Interviewer: Which surface does this nanobody cover on its target, the bacterial addiction module antidote protein HigA?

The target sequence is: MQMMAVHPGRILKRELTARSLSANQLALSLRLPSGRITDILNEKRGISPDTALRLARYFGNTARFWLDLQTAYELALAERENGARIAEEVKPSEAA

The starting nanobody is: QVQLQESGGGLVQPGGSLRLSCAASGFDFDEEYMSWVRQAPGEGREWVSDIIPEVGLTFYADSVKGRFTIARDNVKNTLYLLMDSLKSDDTAVYYCARSDGIRPRGSTSGYDHWGQGTQVTVSS

Computed backbone of the complex, before any changes:
């Protein structure tokens, strides 16, 4: 079972490196504070819907790409940290 | 050096299923964007599906969503396209392709390596 908690900032950092693009250059293009981009790259901040829309427009992909990365990270982290406890505490519902 | 080789195509009736494979060599499979792209006779190339590096999230063209499943096996270094509920419109040569970065939505440019393709024919 691959339960990797990969922060979206890791994917964004990979893209910046491949394009030789700095965090400040990206922030300017996105019309965002550079600190927000830096925090995402350092995995201190998640990708909000507003940021996802800006990234999608810049990279030419979709906001869903970025938000799905965020959701996968949050789910993977929650599963790792709380999964066993949740499975013990919450029983599946039975359909009629 | 990078090599991609598709297999598993063939003739199938509408409603049928096929599994395509793409054997990859020369790179770490989970470090790159991998895609399936198809080209119907007399048509341009059409993006079908992506799987992204490391995380393995998948994305699909609307025309195949719910019917096709992209998957990868990092141990075998193989990409799959599981095709169900095939229709005549799915008749095409199917290519696997690699990109080292994000491409514009639906774009079929920006791939640095392509396989040779495998023919899928859906006929009544």
């Amino acid at each position: 079972m691959q339960m990797m908690a990969v922060h979206p900032g890791r994917i964004l950092k990979r893209e910046l490196t491949a394009r030789s693009l700095s965090a400040n250059q990206l922030a300017l293009s996105l019309r965002l504070p550079s600190g927000r981009i830096t925090d995402i790259l350092n995995e201190k901040r998640g990708i909000s819907p507003d940021t996802a829309l800006r990234l999608a427009r810049y990279f030419g992909n979709t906001a869903r790409f970025w938000l799905d990365l965020q959701t996968a990270y949050e789910l993977a982290l929650a599963e790792r940290e709380n999964g066993a406890r949740i499975a013990e505490e919450v029983k599946p519902s039975e359909a009629a | 050096q990078v090599q991609l080789q598709e297999s598993g195509g063939g003739l199938v009736q509408p409603g049928g299923s096929l599994r395509l494979s793409c054997a990859a060599s020369g790179f770490d499979f989970d470090e790159e964007y991998m895609s399936w792209v198809r080209q119907a006779p007399g048509e341009g190339r059409e993006w079908v599906s992506d799987i992204i590096p490391e995380v393995g999230l998948t994305f699909y063209a609307d025309s195949v969503k719910g019917r096709f499943t992209i998957a990868r096996d990092n141990v075998k270094n193989t990409l799959y396209l599981l095709m169900d509920s095939l229709k005549s419109d799915d008749t095409a040569v199917y290519y696997c392709a690699r990109s080292d970065g994000i491409r514009p939505r639906g774009s079929t440019s920006g791939y640095d390596h392509w396989g040779q393709g495998t023919q899928v024919t859906v006929s009544s």

Designer: It covers a helix running through Arg10, Arg14 and Glu15, a loop from Gly60 to Thr62, and a helical patch around Phe65, Trp66 and Leu69. Numbering is sequential along each chain, with no antibody scheme. All structures and binding outcomes here are computed predictions, not assay measurements.

Interviewer: What does the mutation Y33E do?

Designer: Tyr33, in the binder's CDR1, rests against target Phe65 and hydrogen bonds to Glu15. Glutamate is expected to hurt, and the mutant has no reliable docked position. Losing the aromatic contact is a plausible cause.

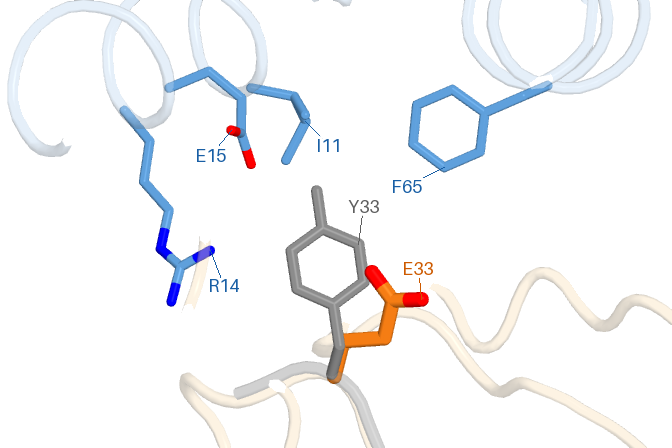
Y33E is laid onto the earlier pose, with the old side chain gray, the new one orange, and target Ile11, Arg14, Glu15 and Phe65 blue. Here and below, any dashes link polar atoms that lie close in one sampled model; only those that persist from model to model count as bonds in the text.

Interviewer: And D100P, in CDR3?

Designer: Asp100 only grazes target Arg14. No real change is expected. Proline grazes the same residue, and the starting design remains the running best.

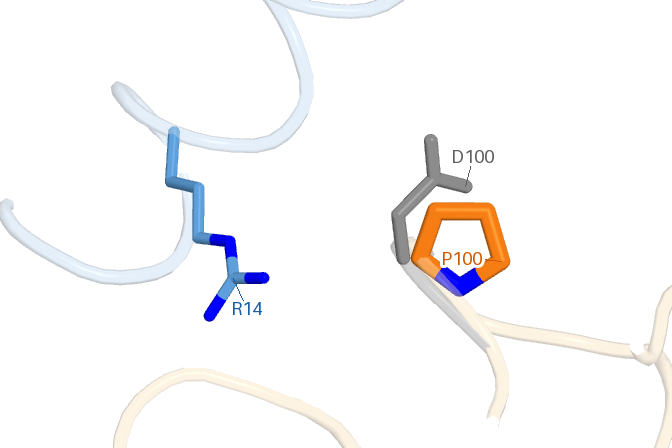
D100P is shown beside target Arg14.

Interviewer: What about P53D, in CDR2?

Designer: Pro53 lies against target Arg14. The mutation is expected to hurt, leaving no dependable binding pose. Although aspartate could pair with arginine, proline's shape and stiffness probably matter more here.

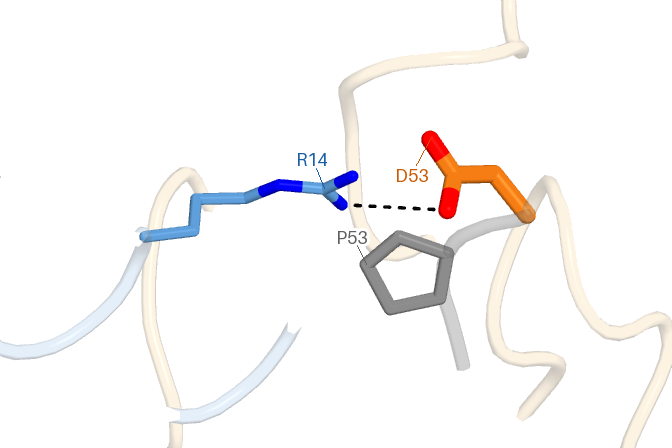
P53D is shown with target Arg14.

Interviewer: How does R105Y fare?

Designer: Arg105, in CDR3, makes a backbone-to-backbone hydrogen bond with target Gly60 and leans on Thr62. Tyrosine is expected to help, and this mutant becomes the running best. It keeps both contacts and adds target Asn61, though binder Tyr33 loses its bond to target Glu15. The flat ring may cover this loop better than a flexible chain does.

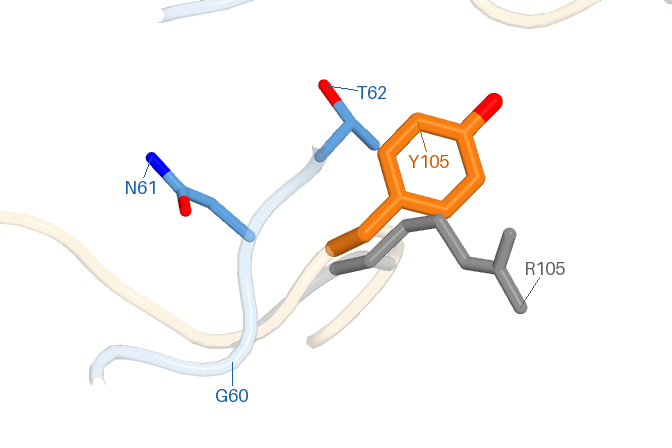
R105Y appears with target Gly60, Asn61 and Thr62.

Interviewer: With Tyr105 in place, what does E32F do?

Designer: Glu32, in CDR1, forms a salt bridge with target Arg14. Predicted binding stays about level, so the mutation is not kept. Phenylalanine finds no steady partner, but binder Glu31 and Glu54 both gain salt bridges to that arginine, which may compensate.

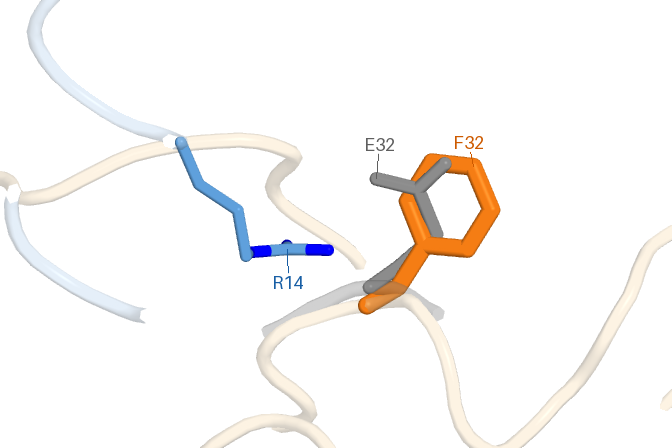
E32F is drawn beside target Arg14.

Interviewer: And G101R?

Designer: Gly101, in CDR3, scarcely reaches target Glu15. This mutation is expected to help, and it joins Tyr105 in the running best. Arginine lies on target Ala18 and hydrogen bonds to its backbone. Binder Ile102 also gains a backbone hydrogen bond to target Arg19, while binder Tyr33 and Glu54 settle against target Arg14 and Arg10, respectively. The long side chain seems to extend the interface along the helix.

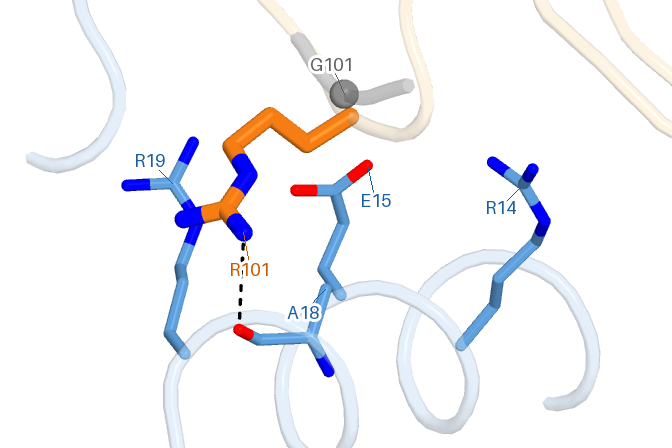
G101R is shown with target Arg14, Glu15, Ala18 and Arg19.

Interviewer: What happens next door with I102K?

Designer: Ile102 nestles among target Glu15, Asn61, Phe65 and Trp66, with backbone hydrogen bonds to Glu15 and Arg19. Lysine is expected to hurt badly. No convincing complex emerges, probably because a charge is costly to bury in this partly aromatic pocket.

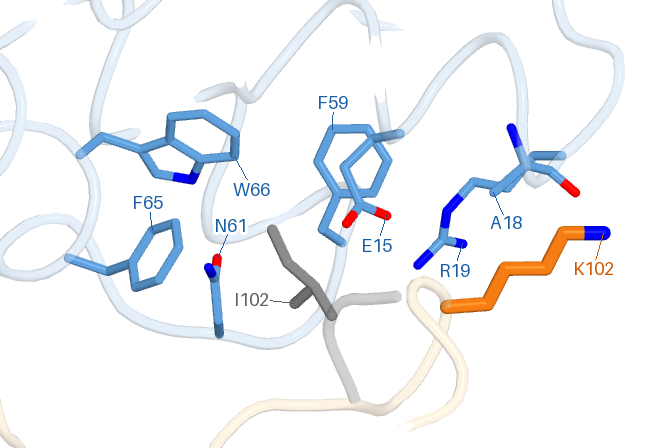
I102K is laid onto the earlier pose among target residues including Glu15, Asn61, Phe65 and Trp66.

Interviewer: What about Y33K?

Designer: In the running best, Tyr33 touches target Arg14 and Phe65 and again shows its hydrogen bond to Glu15. The change is expected to hurt a great deal. Lysine merely brushes target Glu15, despite their opposite charges. Binder Glu32 and Pro53 lose hold of target Arg14, while binder Glu54 shifts its packing from target Arg10 to Ile11 and Arg14, forming a salt bridge with the latter. The ring may therefore help position its neighbours too.

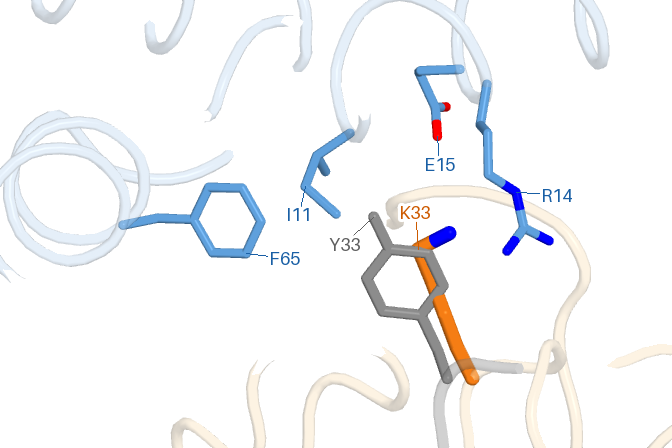
Y33K appears with target Ile11, Arg14, Glu15 and Phe65.

Interviewer: And Y33D together with I102H?

Designer: Tyr33 and Ile102 both contact target Glu15 and Phe65. Replacing them is expected to hurt severely, and the mutant cannot be placed with confidence. It probably gives up too much nonpolar packing, though the blame cannot be divided between the mutations.

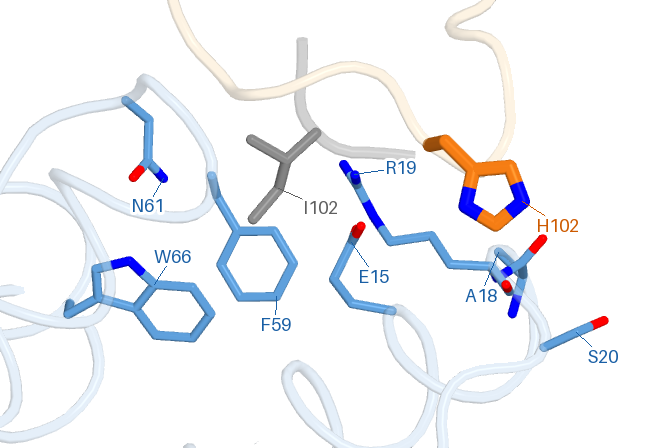
I102H is laid onto the earlier pose near target residues including Glu15, Arg19, Asn61 and Trp66.

Interviewer: How about D100L?

Designer: At this stage, Asp100 makes a backbone hydrogen bond to target Arg14. Leucine is expected to hurt. It only skims that arginine, binder Tyr33 loses its packing there, and binder Arg101 ends up near the like charge of target Arg19. Lost negative charge is an incomplete explanation, since proline is neutral in the starting design. Aspartate may matter more once Arg101 is beside it.

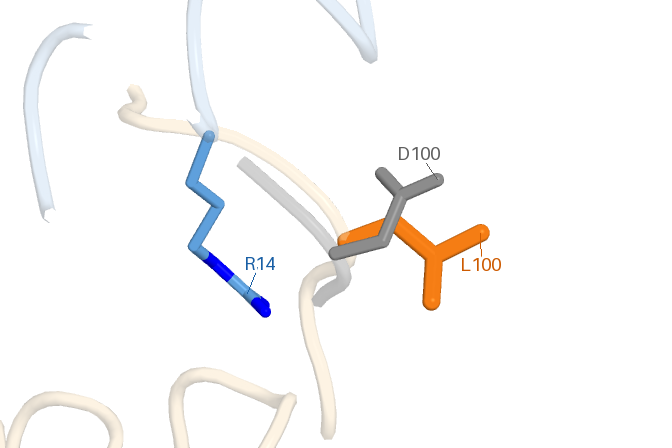
D100L is drawn with target Arg14.

Interviewer: What does L57V do?

Designer: Leu57, in CDR2, spans target Asp68, Leu69 and Ala72. Shortening it is expected to hurt. Valine reaches only Leu69, and binder Ile52 and Glu54 lose their packing on target Leu69 and Arg10, respectively. Reach apparently counts here as well as hydrophobicity, and a regained contact between binder Tyr105 and target Asn61 does not make up the difference.

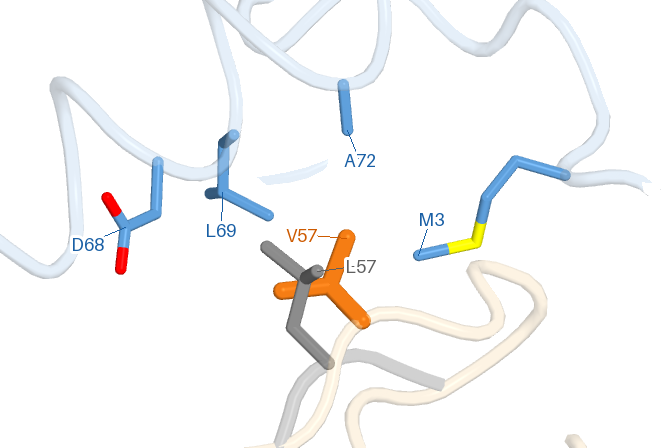
L57V is shown with target Met3, Asp68, Leu69 and Ala72.

Interviewer: What of R101G combined with Y105P?

Designer: Arg101 holds target Ala18, while Tyr105 bonds to the target's Gly60 backbone and touches Thr62. The pair is expected to hurt greatly, with no trustworthy pose. This mutant differs from the earlier R105Y mutant only at position 105, which points to proline. It lacks an amide hydrogen and restricts the backbone, so it may disrupt the pairing with the target loop.

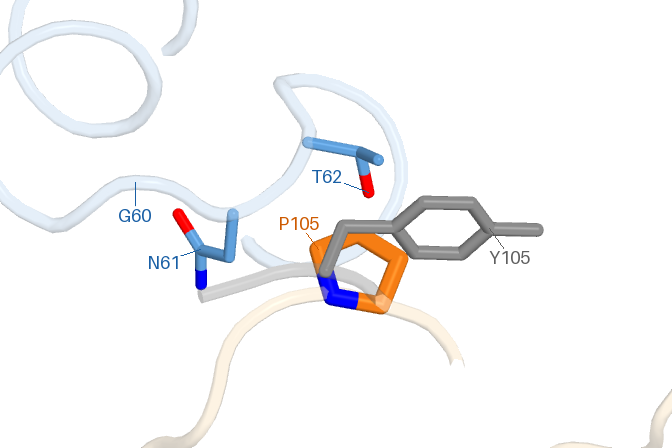
Y105P appears beside target Gly60, Asn61 and Thr62.

Interviewer: And Y33V with P104W?

Designer: Tyr33 contacts target Arg14, Glu15 and Phe65, whereas Pro104, in CDR3, lightly touches target Phe59 and Gly60. Together the mutations are expected to hurt heavily, and the docking becomes uncertain. Loss of the tyrosine ring, crowding by tryptophan, or both could be responsible.

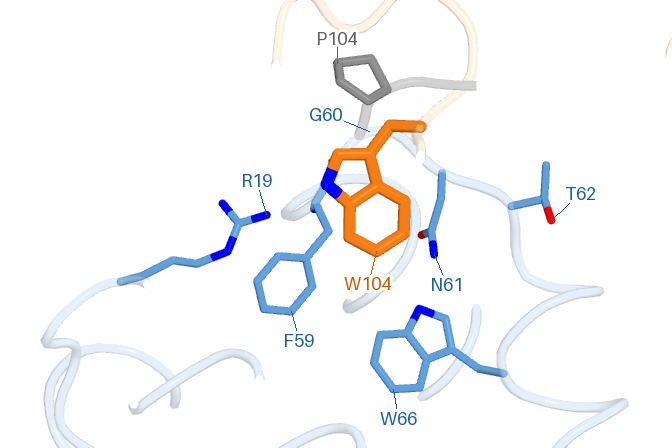
P104W is laid onto the earlier pose near target residues including Phe59, Gly60, Asn61 and Trp66.

Interviewer: What about F29L with E54L?

Designer: Phe29, in CDR1, has no steady target contact, and Glu54, in CDR2, lies against target Arg10 in a salt bridge. The combination is expected to help, so both mutations enter the running best. Leu29 still has no steady partner, Leu54 just brushes target Val6, Arg10 and Ile11, and binder Tyr105 regains target Asn61. These contacts do not clearly explain the gain, and neither mutation can take the credit alone.

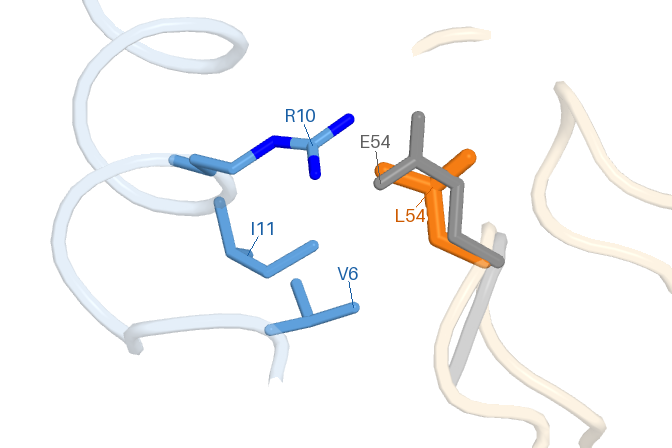
E54L is shown with target Val6, Arg10 and Ile11.

Interviewer: On that background, how does D100W fare?

Designer: Asp100 now makes only glancing contact with target Arg14 and Ala18. Tryptophan is expected to hurt. It gains a backbone hydrogen bond to Arg14 and covers Ala18, but binder Arg101 loses both its contacts with that alanine. The bulky ring appears to displace a more useful neighbour.

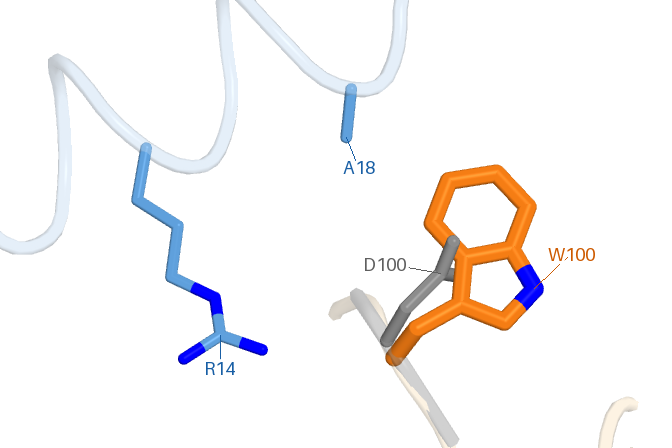
D100W is drawn with target Arg14 and Ala18.

Interviewer: And R101K?

Designer: Arg101 rests on target Ala18 and bonds to its backbone. Lysine is expected neither to help nor to hurt, so arginine stays. The hydrogen bond goes, but lysine lies against both Ala18 and Arg19 of the target, suggesting that a long side chain matters more than that particular bond.

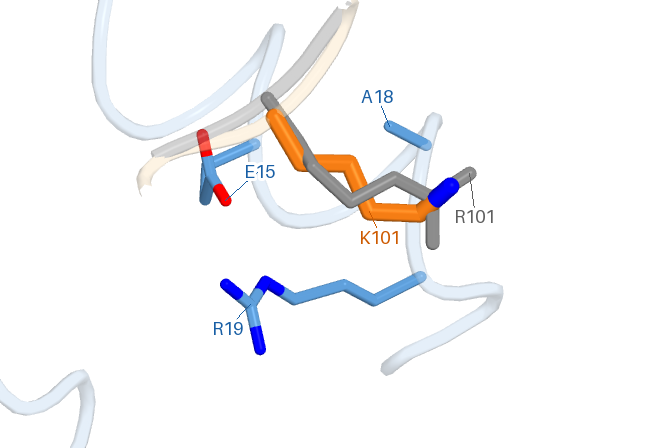
R101K appears with target Glu15, Ala18 and Arg19.

Interviewer: What happens with Y33D plus Y105N?

Designer: Tyr33 now sits against target Phe65 alone, and Tyr105 bonds to target Gly60 while covering Asn61 and Thr62. Changing both is expected to hurt sharply. Asp33 gains a salt bridge to target Arg14, but binder Glu31 and Glu32 lose their bonds to it. Asn105 keeps target Gly60 and Asn61 but drops Thr62. Binder Leu54 settles onto target Arg10 and Ile11, while binder Ile52 leaves target Leu69. The new contacts seem a poor trade for two rings, though the mutations' effects are not separated.

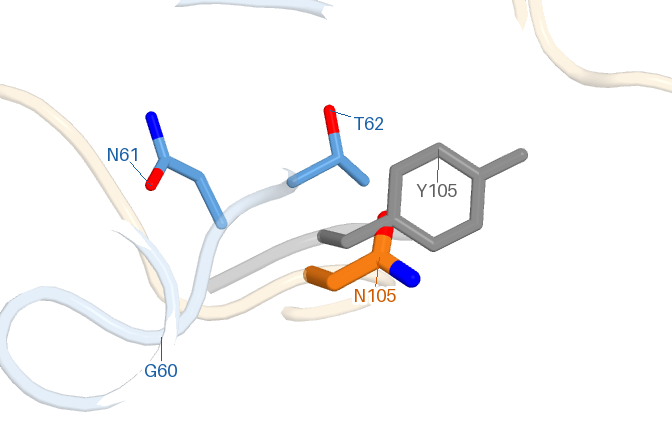
Y105N is shown beside target Gly60, Asn61 and Thr62.

Interviewer: How about Y105F?

Designer: Tyr105 has those same contacts with target Gly60, Asn61 and Thr62. The prediction is essentially unchanged, and tyrosine is retained. Phenylalanine preserves them all, so the hydroxyl looks dispensable.

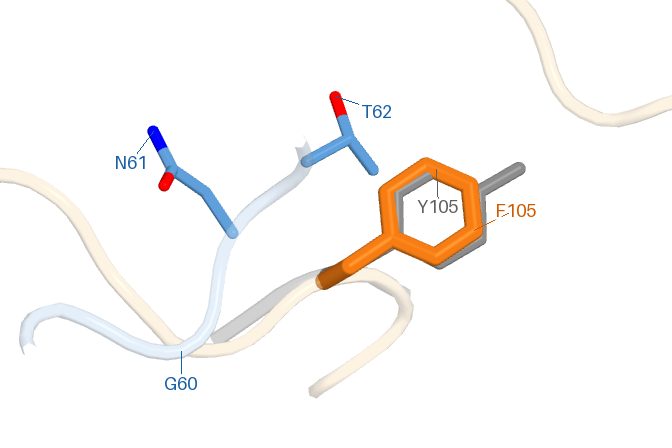
Y105F is drawn with target Gly60, Asn61 and Thr62.

Interviewer: And E32M?

Designer: Glu32 still forms its salt bridge with target Arg14. Methionine is expected to make little difference and is not carried forward. It has no lasting target contact, and binder Tyr105 slips off target Asn61. As with E32F, the salt bridge appears optional.

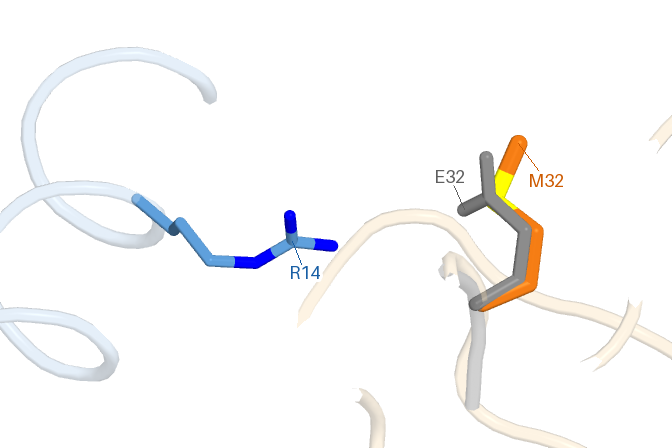
E32M appears beside target Arg14.

Interviewer: Which design ranks highest overall?

Designer: The one carrying F29L, E54L, G101R and R105Y. It is predicted to bind far better than the start, with a confidently modelled interface.

Its sequence is: QVQLQESGGGLVQPGGSLRLSCAASGFDLDEEYMSWVRQAPGEGREWVSDIIPLVGLTFYADSVKGRFTIARDNVKNTLYLLMDSLKSDDTAVYYCARSDRIRPYGSTSGYDHWGQGTQVTVSS

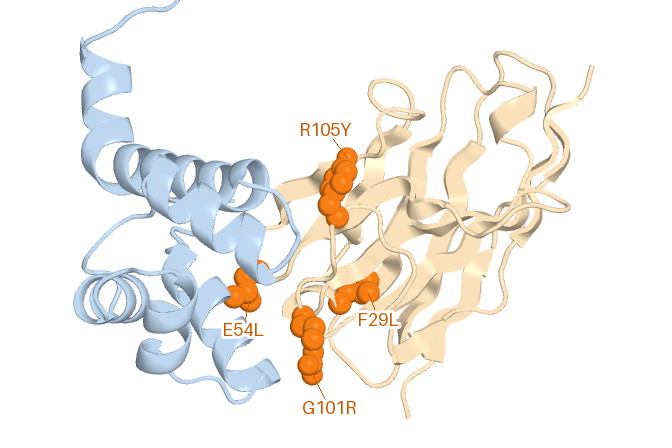
The whole final complex is shown with the target pale blue, the binder pale orange, and the side chains that differ from the start as orange spheres.

Interviewer: So what does this target want from a binder?

Designer: The predictions favor nonpolar cover over target Phe65, Trp66 and Leu69, supplied by the binder's Tyr33 ring, Ile102 and a full-length Leu57. Binder Ile52, Val55 and Phe59 also contact that patch, though no mutant tests them. Elsewhere on the binder, they favor proline at 53 against target Arg14, arginine or lysine at 101 reaching target Ala18, and tyrosine or phenylalanine at 105, with its backbone paired to target Gly60. The leucines at 29 and 54 are supported only as a pair, and position 32 can do without its charge.

They argue against charged replacements at binder positions 33, 53 and 102, a shorter side chain at 57, bulky hydrophobic residues at 100, and proline at 105. Although this surface carries several charges, well-fitted packing is expected to count for more than added salt bridges.